# Interface swaps in a minibinder against a Panagrolaimus transthyretin-like family protein

Target sequence: MFGFSTAGLLSRTQSTAIRGSVICGGKRFGTVRLELWDKDRTDPDDLMMKPVKISYGDTFTLEGKENELTTIDPELRIIHNCGYENERCLKKSIVLISDEYVTDGPIPKKLFRAGTIDLRKMKSTDTKECN

Starting minibinder sequence: MKTFSSLDDFADFLEENDLDALFLFLFRKGIISDNGVRLRLSDGAIIEAPDDGERFSEAAQILAEYILENAPDSDFAEAFDEESLERFREALA

The site on this transthyretin-like target combines strand residues, including A17, R19, F60 and T61, with a loop stretch from I107 to R113. It offers both nonpolar surface and positively charged side chains. In the 93-residue starting binder, helix 1 faces target R19 and R113, helix 2 lies across the loop and neighbouring strands, and the loop residue D34 meets target R19 and T59 to T61.

All structures and binding effects described here come from computation, and none has been measured in a laboratory. Each mutant carries one swap in the binder and is compared with the parent, meaning the best design up to that point.

## Helix 2 and the following loop

Relative to the parent, L24Y is predicted to bind far worse. Binder L24, on helix 2, nestles against the nonpolar target residues A17, P108 and L111. With tyrosine there, the complex cannot be modelled reliably, so its contacts are unknown. A plausible reading is that this patch suits a compact aliphatic side chain better than a large ring with a polar tip.

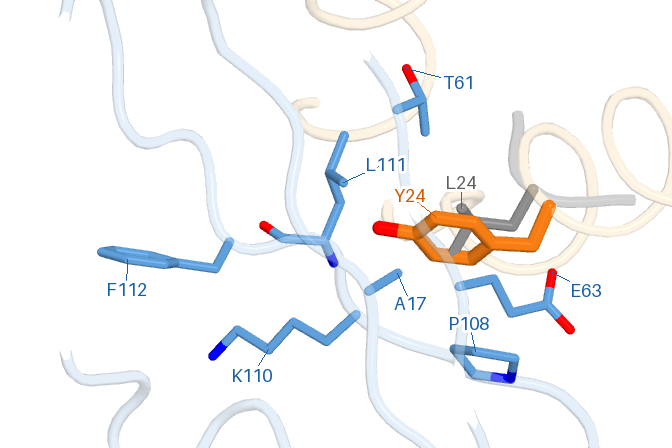
The L24Y swap near target A17, P108 and L111, with the old side chain in gray, the new one in orange and target residues in blue. Dashes in these pictures mark polar contacts in a single prediction; a bond that most other predictions lack is treated as absent in the text.

If A21G is tested, it is expected to come out behind the parent. On helix 2, binder A21 rests against target K109, whereas glycine makes a backbone-to-backbone hydrogen bond with it. That bond apparently does not make up for the missing methyl group, and glycine's flexibility may also loosen the helix.

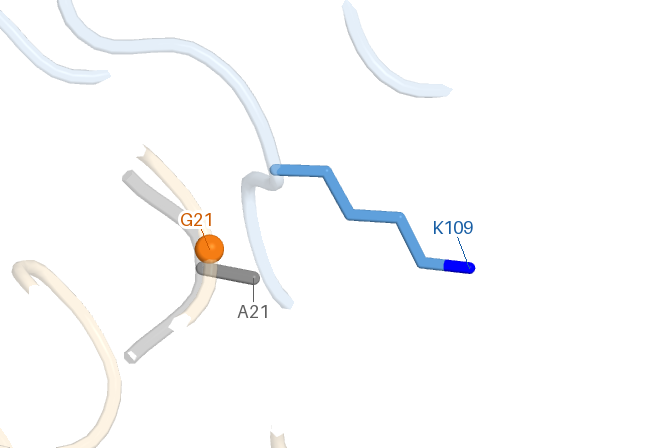
The A21G swap beside target K109.

Taken alone, the D34Y mutant is predicted to bind less tightly than the parent. From its loop, binder D34 forms a salt bridge with target R19, touches T59 and F60, and hydrogen bonds to the side chain and backbone of T61. The mutant has no dependable modelled placement, but a bulky, neutral tyrosine seems unlikely to reproduce the network of a small carboxylate.

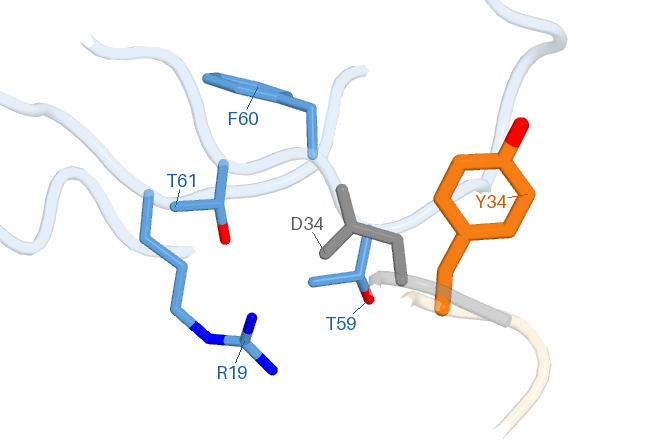
The D34Y swap with target R19, T59, F60 and T61.

Compared with the parent, D20E has weaker predicted binding. Binder D20, on helix 2, sits against target K110 and L111, accepts a hydrogen bond from the L111 backbone and pairs with R113. Glutamate keeps the charge but only grazes target K109 to L111, suggesting that the extra methylene carries the carboxylate out of position.

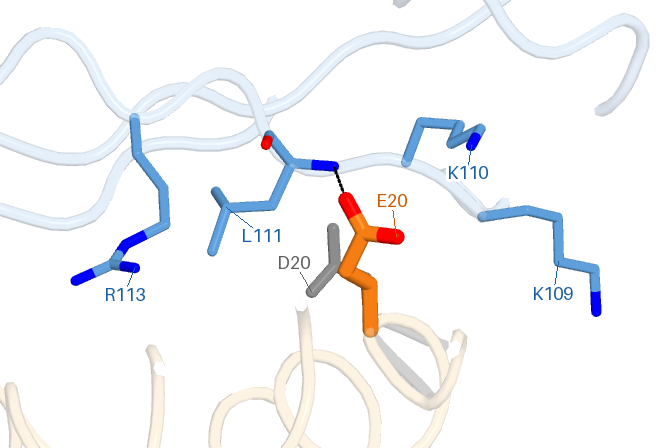
The D20E swap with target K109, K110, L111 and R113.

## Helix 1 and the target arginines

In a test, E15D would be expected to come out about level with the parent. Either acid at this helix 1 position lies against target R113 and forms a salt bridge with it, so the shorter reach appears tolerable. The parent keeps E15.

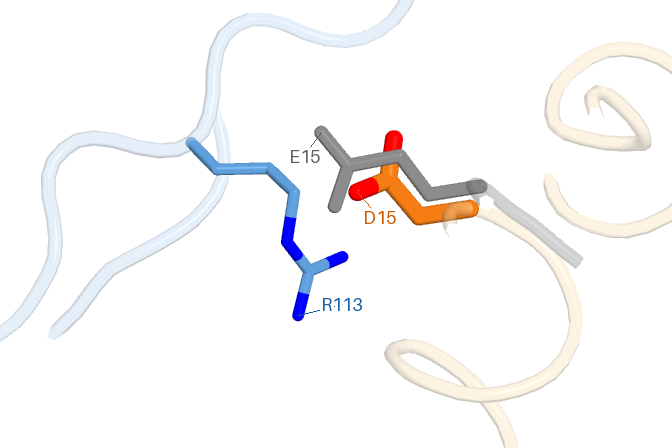
The E15D swap beside target R113.

On its own, L7Y is predicted to loosen binding relative to the parent. Binder L7, on helix 1, only brushes target R19, while tyrosine leans on that arginine and hydrogen bonds to it. However, binder D34 loses its salt bridge to R19 and its contact with target F60. The new interaction may come at the expense of a more useful one.

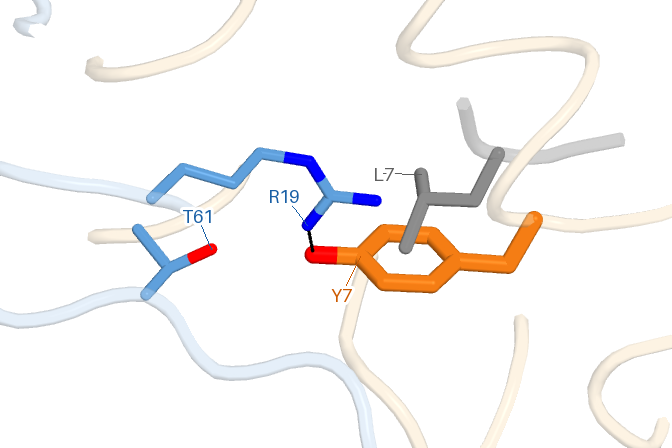
The L7Y swap with target R19 and T61.

Relative to the parent, D8E is predicted to bind better. On helix 1, binder D8 forms a salt bridge with target R19, and the longer glutamate reaches both R19 and R113. Engaging both arginines seems to outweigh the losses elsewhere: the backbone hydrogen bond between binder A11 and target R113, the close fit of binder E15 against R113, and the bond from binder D34 to the target T61 backbone. The D8E mutant becomes the parent.

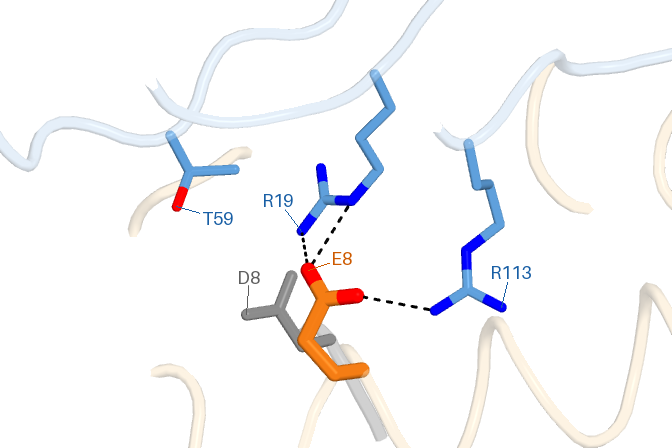
The D8E swap with target R19, T59 and R113.

## The aromatic positions of helix 2

If F23W is tested, it is expected to fall far behind the parent. Binder F23 lies against both target R19 and L111, but tryptophan retains only R19. Binder R28 also loses a contact that it makes with target E63 in the parent. The larger indole may fit this space poorly and displace the helix.

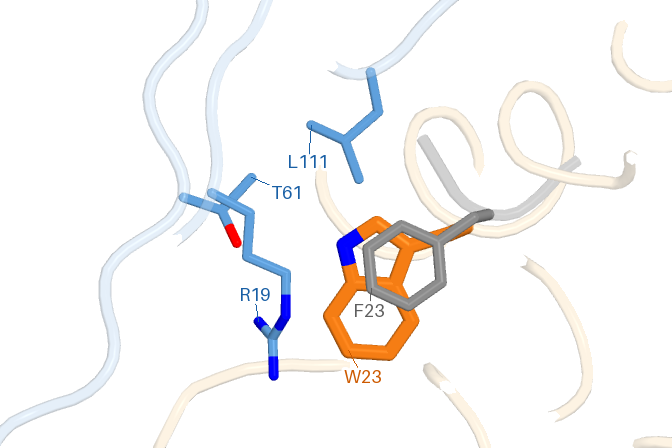
The F23W swap with target R19, T61 and L111.

Taken alone, F27H is predicted to give tighter binding than the parent. Both rings rest against target T61, and the contact gained is elsewhere, a backbone hydrogen bond between binder E8 and target R113. A smaller, more polar ring may suit the threonine, although the local contacts do not explain the gain. The parent now carries D8E and F27H.

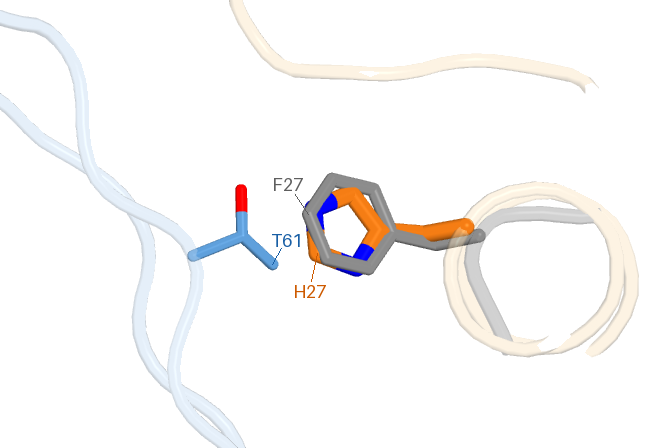
The F27H swap beside target T61.

## Charged and polar contacts along both helices

Against this parent, E8R has far worse predicted binding. Binder E8 bridges target R19 and R113, whereas arginine finds no lasting contact with the target. The parent's salt bridge from binder D12 to R113 also disappears. Binder D20 regains its own bridge to R113, which the parent lacks, but this apparently cannot offset putting a positive charge beside the arginines.

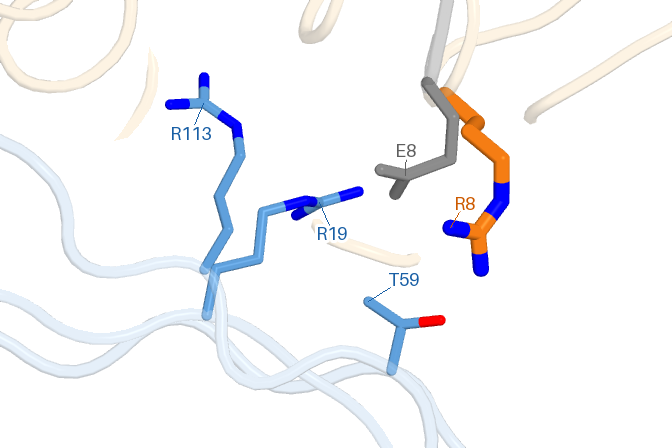
The E8R swap with target R19, T59 and R113.

Put to a test, L7E is expected to trail the parent by a wide margin. Glutamate turns leucine's marginal contact with target R19 into a salt bridge, yet binder E8 and D12 lose their bridges to target R113 as binder D20 gains one. As with L7Y, engaging R19 from position 7 seems to disturb the surrounding charge network. Leucine may also support the binder's own fold.

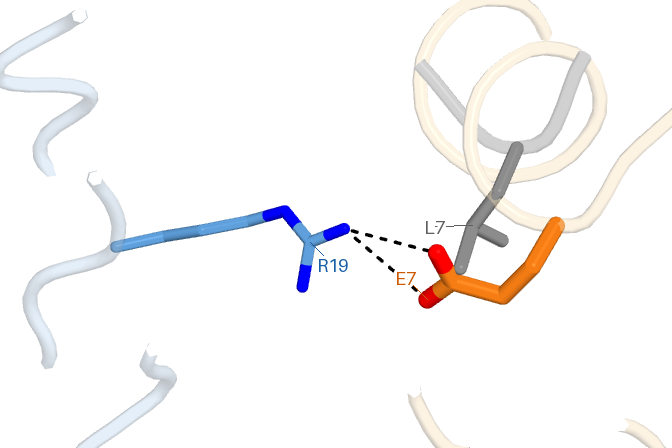
The L7E swap beside target R19.

By itself, D20G is predicted to make binding far weaker than the parent's. Binder D20 fits against target K110 and L111 and hydrogen bonds to the L111 backbone, while glycine leaves only a glancing contact with target K109. Removing the side chain probably releases an anchor on the target loop.

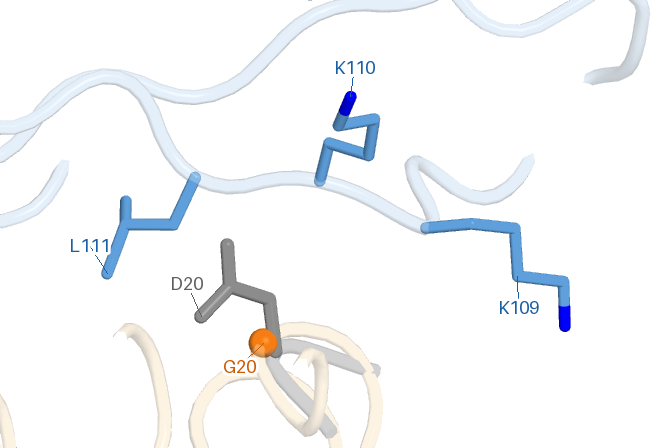
The D20G swap with target K109, K110 and L111.

Relative to the parent, H27R is computed to bind far worse. Arginine preserves histidine's contact with target T61 and adds a hydrogen bond to its backbone, but also brings a positive charge close to target R19. Repulsion is a likely cause, perhaps compounded by the lost contact between binder R28 and target E63 and the lost backbone bond between binder E8 and target R113.

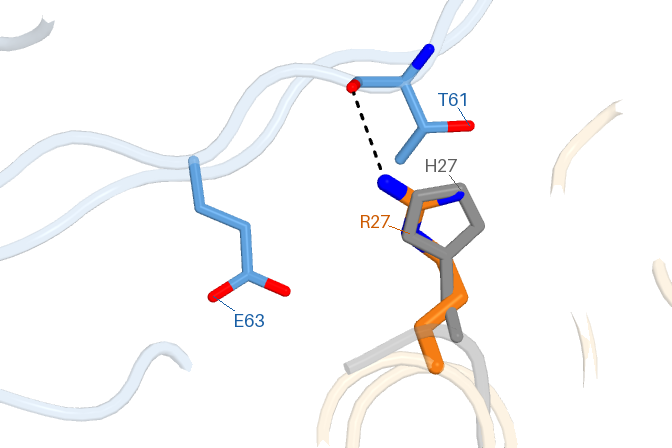
The H27R swap with target T61 and E63.

If D20T is tested, it is expected to finish far behind the parent. Threonine touches target K109, K110 and L111 but lacks aspartate's hydrogen bond to the L111 backbone, and binder L24 loses contact with L111. Glutamate, glycine and threonine all forfeit that bond, which suggests that position 20 needs a carboxylate at aspartate's particular length.

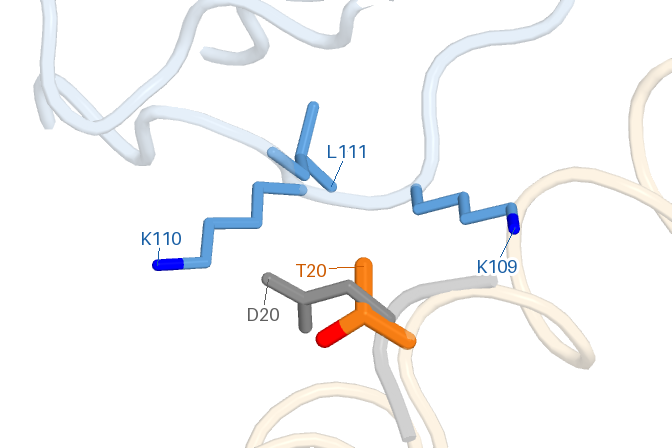
The D20T swap with target K109, K110 and L111.

Taken alone, the E15R mutant is predicted to hold the target less tightly than the parent. The salt bridge from binder E15 to target R113 gives way to an arginine lying against a like charge. Together with E15D, this implies that charge matters more than length at this position.

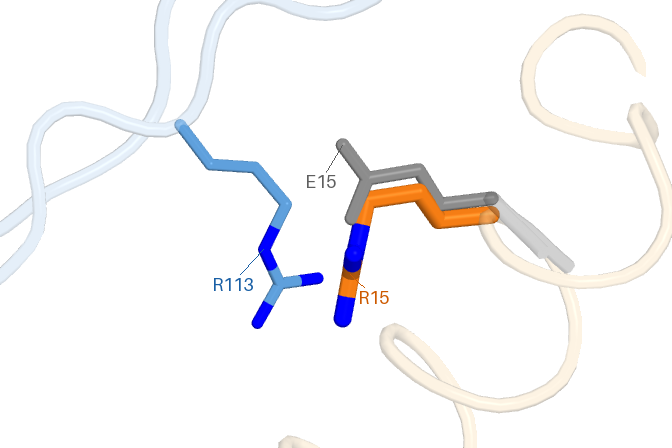
The E15R swap beside target R113.

## The nonpolar patch around target L111

Compared with the parent, L24Q is predicted to bind far worse. In this parent, binder L24 contacts target A17, E63, P108 and L111. No trustworthy arrangement of the complex emerges for glutamine. Since glutamine is close to leucine in size, this result and L24Y together suggest that the patch disfavors polar groups, and that bulk alone is not the issue.

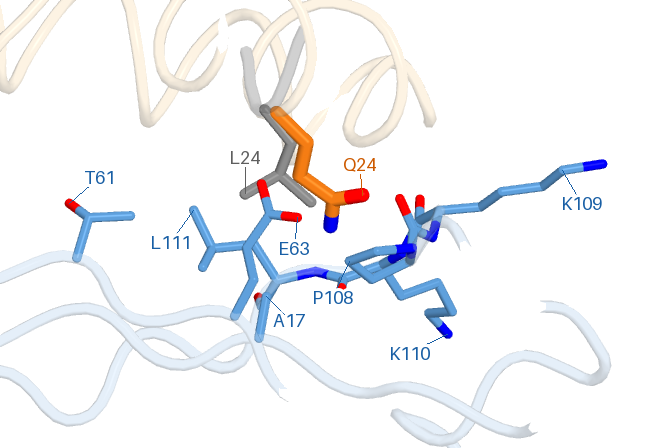
The L24Q mutant laid onto the parent's pose, with target A17, E63, P108 and L111.

In a test, F23Y would be expected to come out far behind the parent. Tyrosine keeps phenylalanine's contacts with target R19 and L111 and adds a hydrogen bond to R19. Meanwhile, target R113 loses its salt bridges with binder E8 and D12 and gains contacts with binder A11, E15 and D20. The pattern resembles L7E, so a new partner for R19 may again be unsettling helix 1.

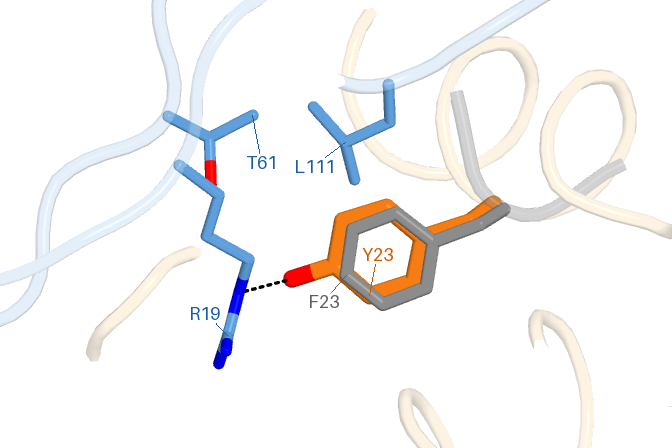
The F23Y swap with target R19, T61 and L111.

## The whole interface

The best design overall carries D8E and F27H. It is predicted to bind far better than the starting design, and its interface is modelled with confidence.

Final minibinder sequence: MKTFSSLEDFADFLEENDLDALFLFLHRKGIISDNGVRLRLSDGAIIEAPDDGERFSEAAQILAEYILENAPDSDFAEAFDEESLERFREALA

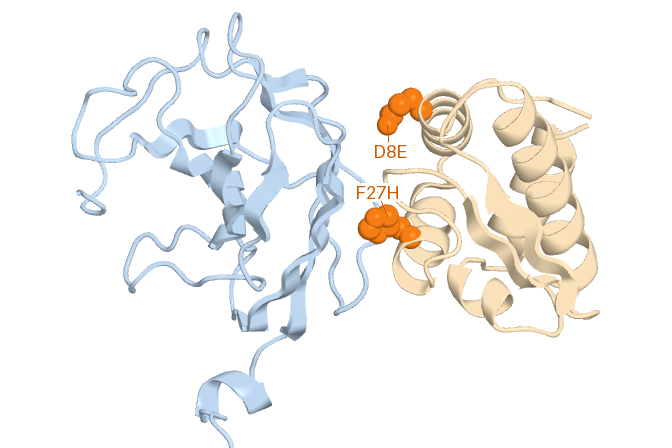
The final complex, with the target in pale blue, the binder in pale orange and the side chains from D8E and F27H as orange spheres.

The predictions favor an acidic helix 1 opposite target R19 and R113. Binder position 8 does best with glutamate, which reaches both arginines, supported by D12 and an acid at position 15. Aspartate is favored at binder position 20, where it bonds to the target L111 backbone, and at position 34, where it links target R19 and T61.

On helix 2, the predictions favor leucine at 24 and phenylalanine at 23 for the surface around target L111, alanine over glycine at 21, and histidine at 27 against target T61. Binder R28 pairs with target E63, although no swap probes its contribution. The predictions argue against arginine at binder positions 8, 15 and 27, larger or more polar side chains at 23 and 24, and extra polar partners for target R19 at 7 or 23, whose new bonds come with the loss of existing salt bridges.